# Changing a minibinder against a Wallemia cyclin

The target is a cyclin from Wallemia.

Target sequence: MDDLIEFDTNNLIDLLDKFLLDELSKETNNTATRTTPTTSACIDSLNNPSSLQLFQAKSIPTISIKNYLSRILRYCPSTNQVFLSLLVYFNRMKSLSNVFTLNSYNIHRLIIAGITVSSKFLSDIFYTNSRYAKVGGLPLSELNQLELHFLLLNDFNLFINKSEIDFYFKLLLEH

Starting binder sequence: MSEARREYIELVRLLKRLARSNPSYEALLRIFEAYEEAIVDDDDDVFALVVDAMRRALVRAAFRGASQ

Here is the predicted structure of the unmutated complex.
Amino acid sequence: MDDLIEFDTNNLIDLLDKFLLDELSKETNNTATRTTPTTSACIDSLNNPSSLQLFQAKSIPTISIKNYLSRILRYCPSTNQVFLSLLVYFNRMKSLSNVFTLNSYNIHRLIIAGITVSSKFLSDIFYTNSRYAKVGGLPLSELNQLELHFLLLNDFNLFINKSEIDFYFKLLLEH
Amino acid sequence: MSEARREYIELVRLLKRLARSNPSYEALLRIFEAYEEAIVDDDDDVFALVVDAMRRALVRAAFRGASQ
């Protein structure tokens, strides 16, 4: 596990990119399950049925996932743990919601929101929301909303134990 | 100043006090303290969302402390 700390972050981003692209492919192959009105609507205590919709871009961004992650690393340097935490949080969001899926329309906004939250929660080094918004290619007001809804969709359970990180690191290495 | 913004300020003050004596609140303070300067307008809808999120986070953190 000390292997994670010394692992090259650019190589981690390559592994993460390949893993996320495969996850997008799996989610596209599954028929979208329409939530009955009684399950997902009851879970969202903000009474905002469009909480997940805030992450949907109007069009598929032209920047690749790899280049987006690399841009974040370049301008908002982050630890390997912060990047891996995205997989932990995305998996939790899948477990909490029947309708949450990763797709080409939402992955970029999910990434920048997750990095913003994770850097502040898991790291001693973090930047202003203005800087995350600029790097993410979003207006600050939109990033602020995405950050808040990322927290809500994770029910403010931000702690990640060592076994969770180790599981995803091993999963990426074996992918 | 809007009612939601005033409530936000009071909750940040509470969170600052809690964070002095309990490190589990420090990360939440990092997240929520940023909104005072990041929201350039008095947008009541955005502050109301932040206030609701802060209340939920505080209840969640208190429940975790009680379970330990």

All structures and effects on binding described here are computed, and none has been measured.

## 1. F32M + A57L

The starting binder is the first template, the design that a mutant is built on and compared with. Its F32, in helix 2, grazes target L148, L151 and F156, while A57, in helix 3, rests against F156.

Predicted affinity decreases, and the mutant cannot be placed reliably on the target. Leucine may be too large for the space beside F156, although losing the ring at 32 could also matter.

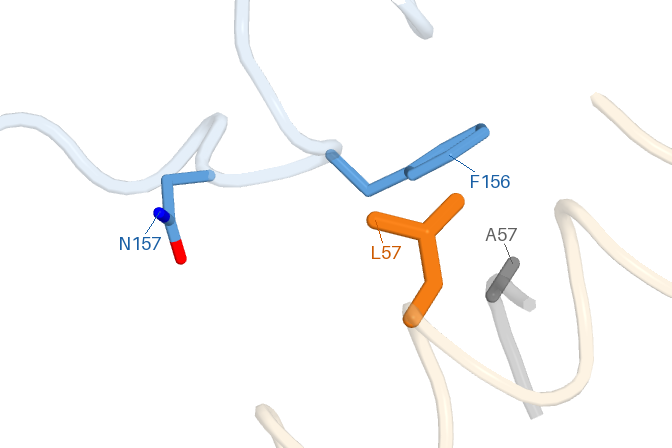
A57L beside target F156 and N157, with the old side chain in gray, the new one in orange and target residues in blue. Here and below, any dashes link polar atoms that lie close in one sampled model; the text goes by what most predictions agree on, which may be fewer bonds.

## 2. I31S + Y35H

Both changes lie in helix 2. Binder I31 touches target K120 and L151, and Y35 lies against target N144 and L148 while hydrogen bonding to E147.

The calculation disfavors this mutant and finds no dependable binding mode. Serine gives up nonpolar surface and histidine has less reach than tyrosine, so either could loosen the helix's hold.

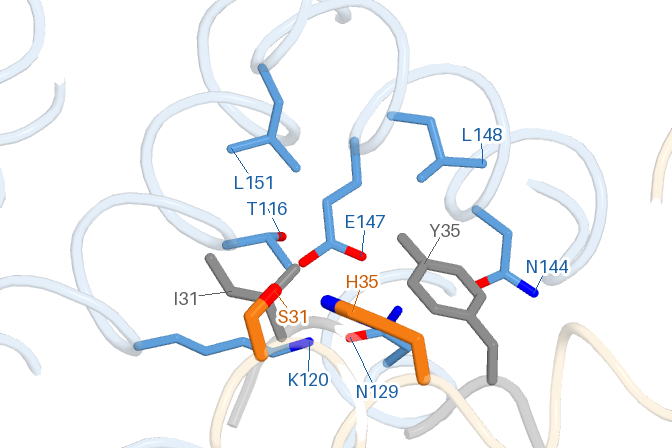
I31S and Y35H overlaid on the template's pose, near target K120, N144, E147, L148 and L151.

## 3. I31E + A53R

Binder I31 meets target K120 and L151, and A53, in helix 3, sits against target F156.

The pair is predicted to be deleterious, and its placement is uncertain. Glutamate might in principle pair with K120, but both changes bring charge to largely nonpolar contacts, and arginine also needs far more room than alanine.

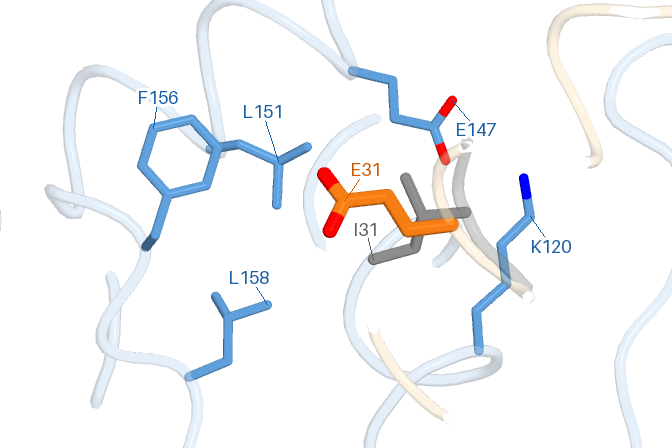
I31E overlaid on the template's pose, among target K120, L151, F156 and L158.

## 4. A27K + L49R

Binder A27, in helix 2, touches target F121. L49, in helix 3, lies against target L148 and H149.

Predicted affinity rises, and this mutant becomes the template. K27 keeps the F121 contact and adds a salt bridge to target D124, while R49 hydrogen bonds to target S51 and leans on L152. The binder settles into a different position, where its I31 reaches target F156 and L158 and its F32 meets F156, though Y35 loses its bond to target E147. Both long side chains combine nonpolar contact with a polar tip, which may explain the gain, but their shares cannot be separated.

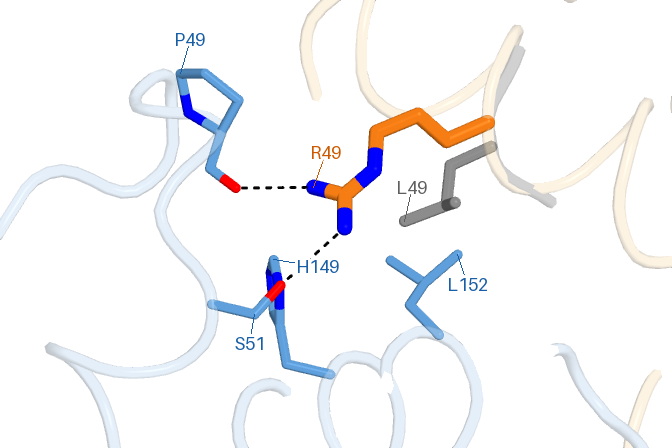
L49R near target S51, H149 and L152, with the earlier binder overlaid on the mutant's pose.

## 5. F32W + R56K

Binder F32 now rests on target F156, and R56, in helix 3, forms a salt bridge with target D155.

Predicted affinity falls sharply, and no reliable complex emerges. Tryptophan may crowd F156. Lysine preserves the charge at 56, but may not reproduce arginine's reach and bonding geometry.

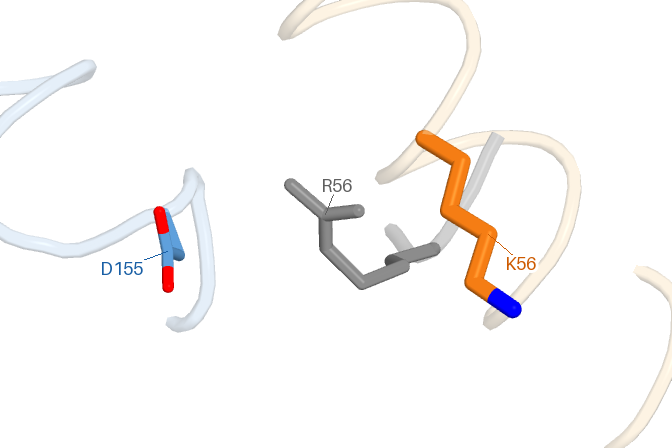
R56K beside target D155.

## 6. R30K + R60F

Binder R30, in helix 2, hydrogen bonds to the backbone of target K120 and S123 and touches F126. R60, in helix 3, binds both the backbone and the carboxylate of target D155 and contacts N157.

The mutant comes out far behind in the prediction, with its position unresolved. Arginine's guanidinium group can donate hydrogen bonds in several directions at once. Lysine imitates this poorly and phenylalanine not at all, so both sites may suffer.

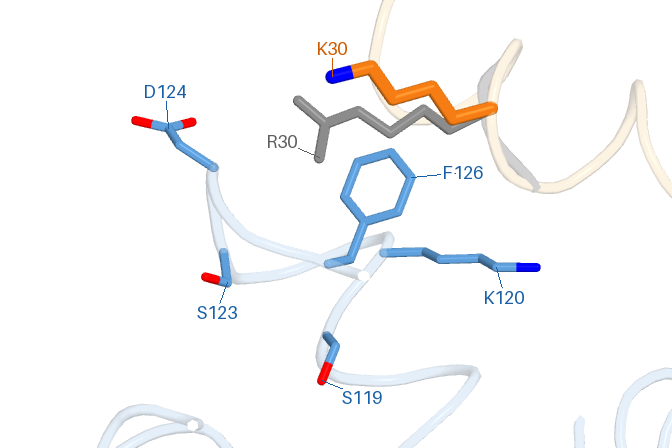
R30K near target K120, S123, D124 and F126.

## 7. D42Q

Binder D42 sits in the loop between helices 2 and 3 and hydrogen bonds to target Q145.

This single change is strongly favored by the calculation and is carried forward. Q42 lies against target L148 instead. Binder Y35 leaves L148, meets K120 and regains its bond to E147, while R30 trades target S123 and F126 for the F121 backbone. A longer, uncharged side chain probably suits the leucine surface better than a carboxylate does. Exchanging a hydrogen bond for a nonpolar contact can evidently pay off in the model.

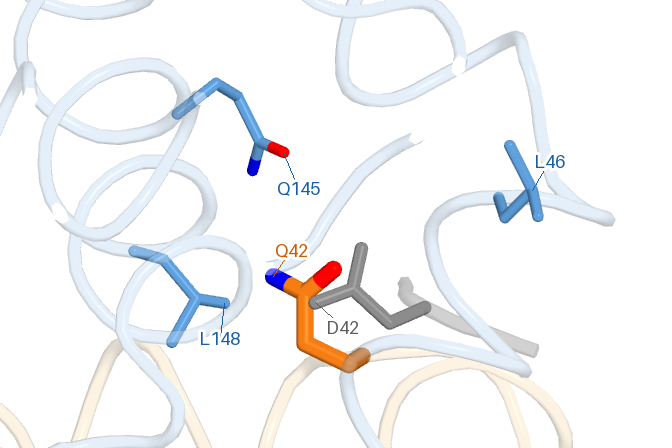
D42Q near target L46, Q145 and L148.

## 8. Q42K + A53L

Binder Q42 covers target L148, and A53 sits against target D155 and F156.

A large decrease in predicted affinity follows, with no trustworthy arrangement of the two chains. Like arginine earlier, leucine may overfill position 53. Lysine also returns a charge to position 42, so the cause remains ambiguous.

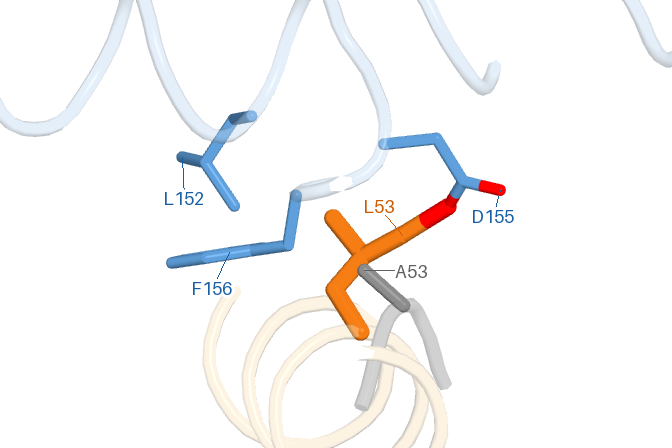
A53L near target L152, D155 and F156.

## 9. A53S + Q68E

Binder A53 touches target D155 and F156, whereas Q68, the last residue, has no lasting contact with the target.

The combination is predicted to be neutral, and the template stays. S53 keeps both contacts and adds a hydrogen bond to D155, while E68 remains free. Serine seems small enough to fit, but its new bond brings no net gain in this pairing.

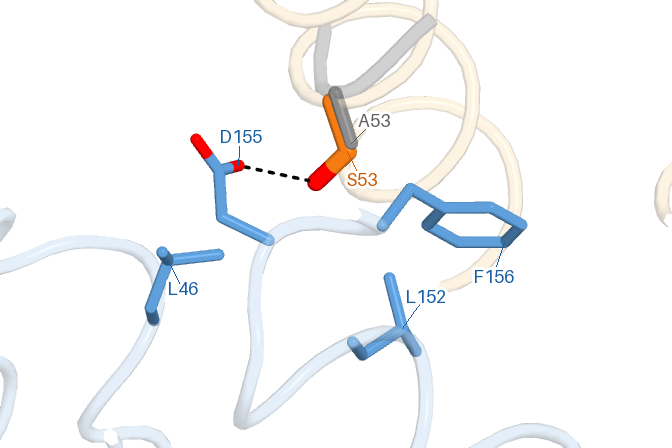
A53S near target L152, D155 and F156.

## 10. I31L + R60E

Binder I31 nestles among target F121, L151 and L158. R60 holds target D155 by a salt bridge and a backbone hydrogen bond.

The calculation strongly disfavors the mutant and cannot settle on a bound structure. Glutamate at 60 would face a like charge on D155, which is the most obvious explanation. Leucine's different branching may also fit less well at 31.

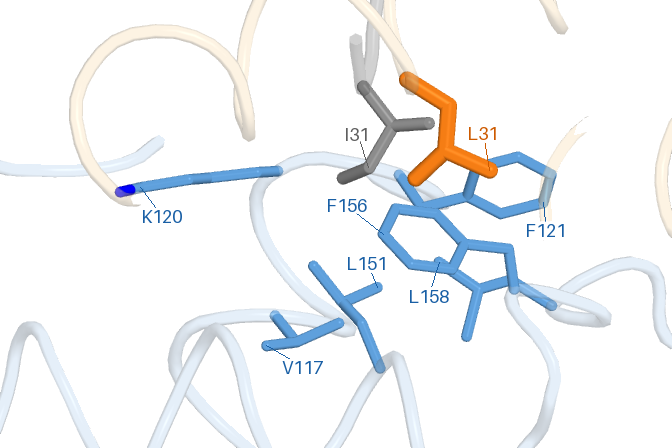
I31L overlaid on the template's pose, among target F121, L151, F156 and L158.

## 11. R30I + I39V

In the current template, R30 bonds to the backbone of target K120 and F121 and forms a salt bridge with D124. Binder I39, in helix 2, only brushes target L148.

Predicted affinity decreases. I30 touches target F126, V39 meets L148 more fully, and binder K27 picks up a salt bridge to D124. These additions apparently fail to make up for the arginine's polar bonds, which isoleucine's side chain cannot form.

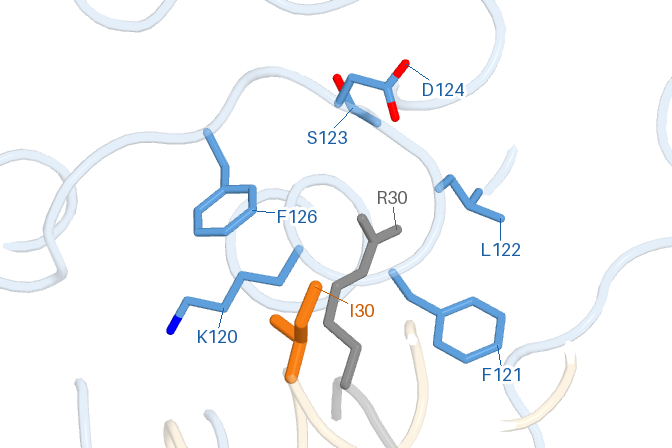
R30I near target K120, F121, D124 and F126.

## 12. A53S + G65A

Binder A53 lies against target D155 and F156. G65, late in helix 3, makes no consistent contact with the target.

Predicted affinity increases greatly, making this the new template. S53 again hydrogen bonds to D155, and A65 stays clear of the target. Binder R30 returns from the target's F121 backbone to S123 and F126, and Y35 gains a bond to target K120.

Alanine favors a helix more than glycine does, so it may steady helix 3. The neutral result for A53S with Q68E suggests a role for G65A, but neither change is tested alone, and the contacts do not fully explain the difference.

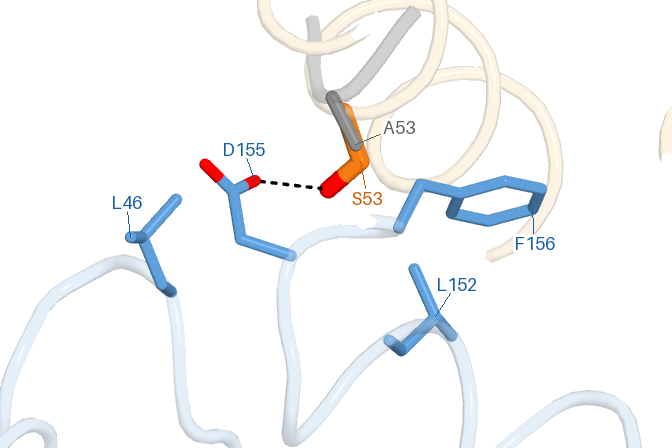
A53S with target L46, L152, D155 and F156 around it.

## 13. R56N + R64V

Binder R56 forms a salt bridge with target D155, and R64, further along helix 3, lies against target F159.

This pair is predicted to be strongly deleterious. N56 still hydrogen bonds to D155 but cannot pair charges with it, and V64 loses touch with the target. Binder M54 also lets go of target F156. Shortening both arginines probably weakens the grip of helix 3 on this target loop.

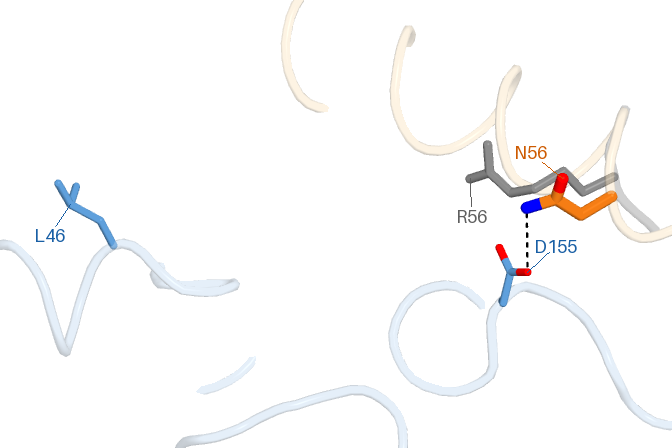
R56N near target L46 and D155.

## 14. K27E + R30K

Binder K27 touches target F121, while R30 binds the backbone of target K120 and S123 and rests on F126.

Predicted affinity falls steeply. The binder moves, neither new residue keeps a stable target contact, and binder I31 loses target K120 and L151. Glutamate may be repelled by target D124, and lysine here fails to take over the bonds of R30.

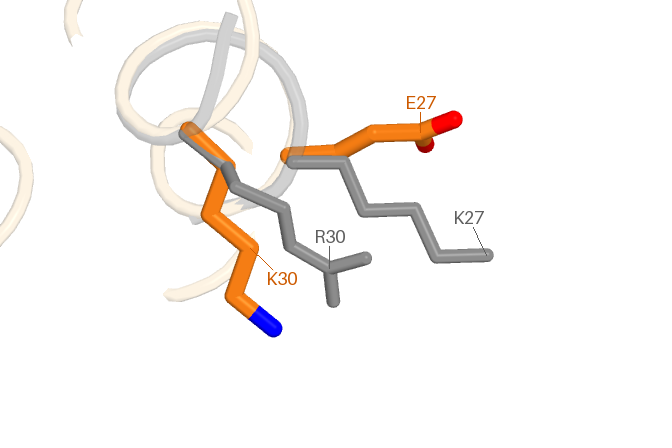
K27E and R30K, with the earlier binder overlaid on the mutant's pose and no target residue near enough to be drawn.

## 15. R30D + Q42V

Binder R30 engages target K120, S123 and F126, and Q42 lies on target L148.

In the prediction, this mutant comes out far behind. D30 disengages, V42 only skims L148, and binder Y35 loses target K120. Aspartate cannot donate hydrogen bonds to backbone carbonyls, and valine seems too short to cover L148 as glutamine does.

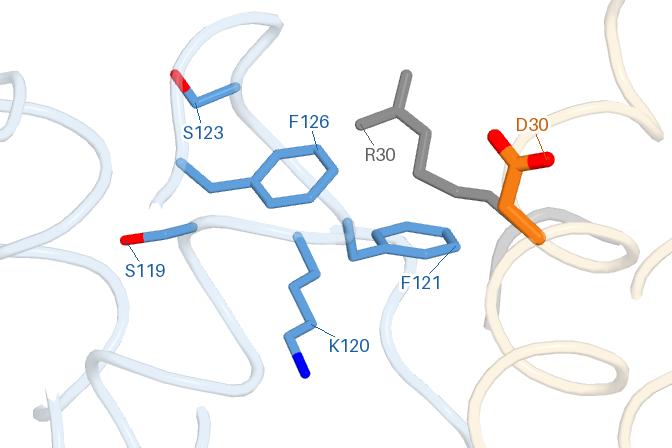
R30D near target K120, F121, S123 and F126.

## 16. K27P

Binder K27 contacts target F121, one helical turn before R30.

The change is heavily disfavored by the calculation. P27 still touches F121, and binder R30 gains a salt bridge to target D124. However, R30 loses target S123, Y35 its bond to target K120, and M54 its contact with target F156. Proline lacks both lysine's charge and a backbone NH, and it may distort helix 2 enough to disturb distant contacts.

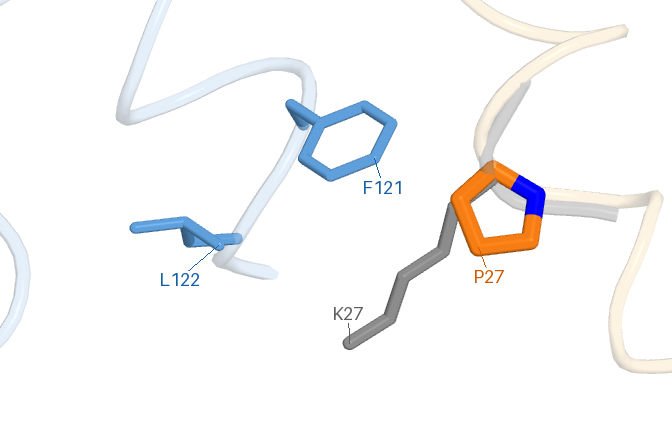
K27P beside target F121 and L122.

## 17. R30H + A38M

Binder R30 holds the backbone of target K120 and S123 and touches F126. A38, in helix 2, has only marginal contact with target L148.

Predicted affinity decreases. M38 reaches target N144 and L148, but H30 finds no lasting partner, binder I31 loses target L151, and Y35 loses target K120. Histidine is probably too short to stand in for arginine, and any benefit from methionine is masked.

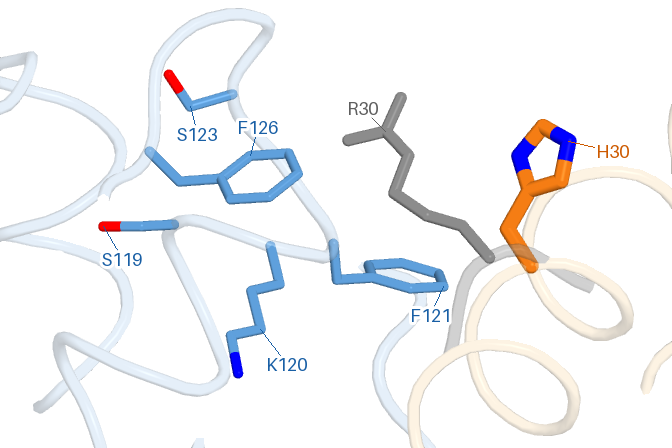
R30H near target K120, F121, S123 and F126.

## 18. R49K + M54R

Binder R49 hydrogen bonds to target S51 and lies against N48 and L152. M54, also in helix 3, touches target F156.

The calculation strongly disfavors this pair and yields no dependable complex. Arginine at 54 would put a charge into the nonpolar cluster around F156, and lysine at 49 may miss the bond to S51.

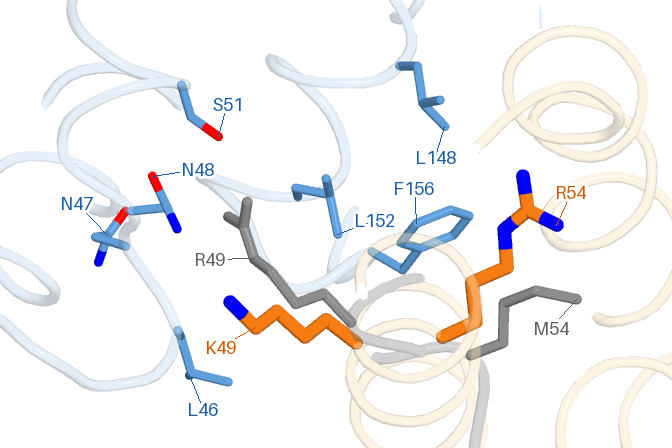
R49K and M54R overlaid on the template's pose, near target N48, S51, L152 and F156.

## The resulting design

The best design is mutant 12, which carries A27K + D42Q + L49R + A53S + G65A. Its predicted affinity is far above that of the start, and its interface is modelled with confidence.

Final binder sequence: MSEARREYIELVRLLKRLARSNPSYEKLLRIFEAYEEAIVDQDDDVFARVVDSMRRALVRAAFRAASQ

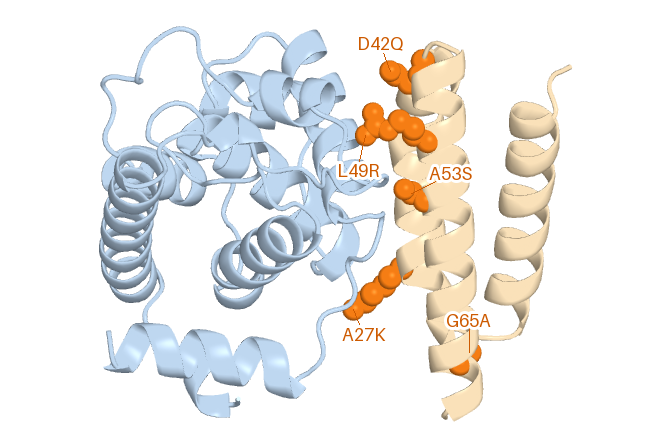
The final complex, with the target in pale blue, the binder in pale orange and side chains that differ from the start as orange spheres.

## What this target wants

The predictions favor a close nonpolar fit around target F121, L151, L152, F156 and L158, supplied by binder I31, V50, M54 and A57. Position 53 appears to need a small side chain, alanine or serine. At 42, uncharged glutamine is preferred over aspartate beside target L148, the only gain traced to a single change.

Around this core, the calculations favor long side chains with polar tips. Binder R30 binds the backbone of target K120 and S123, and every mutant replacing it comes out behind. R56 and R60 pair with target D155, R49 reaches target S51, and Y35 bonds to target K120 and E147. K27 and R64 lie against target F121 and F159, respectively. Away from the interface, alanine at 65 may help by supporting the helix.

The predictions argue against proline at 27, extra bulk at 32, 53 or 57, charge at 31 or 54, acidic residues facing target D124 or D155, and treating lysine as equivalent to arginine. Apart from the proline, these warnings come from paired changes, so each is an inference.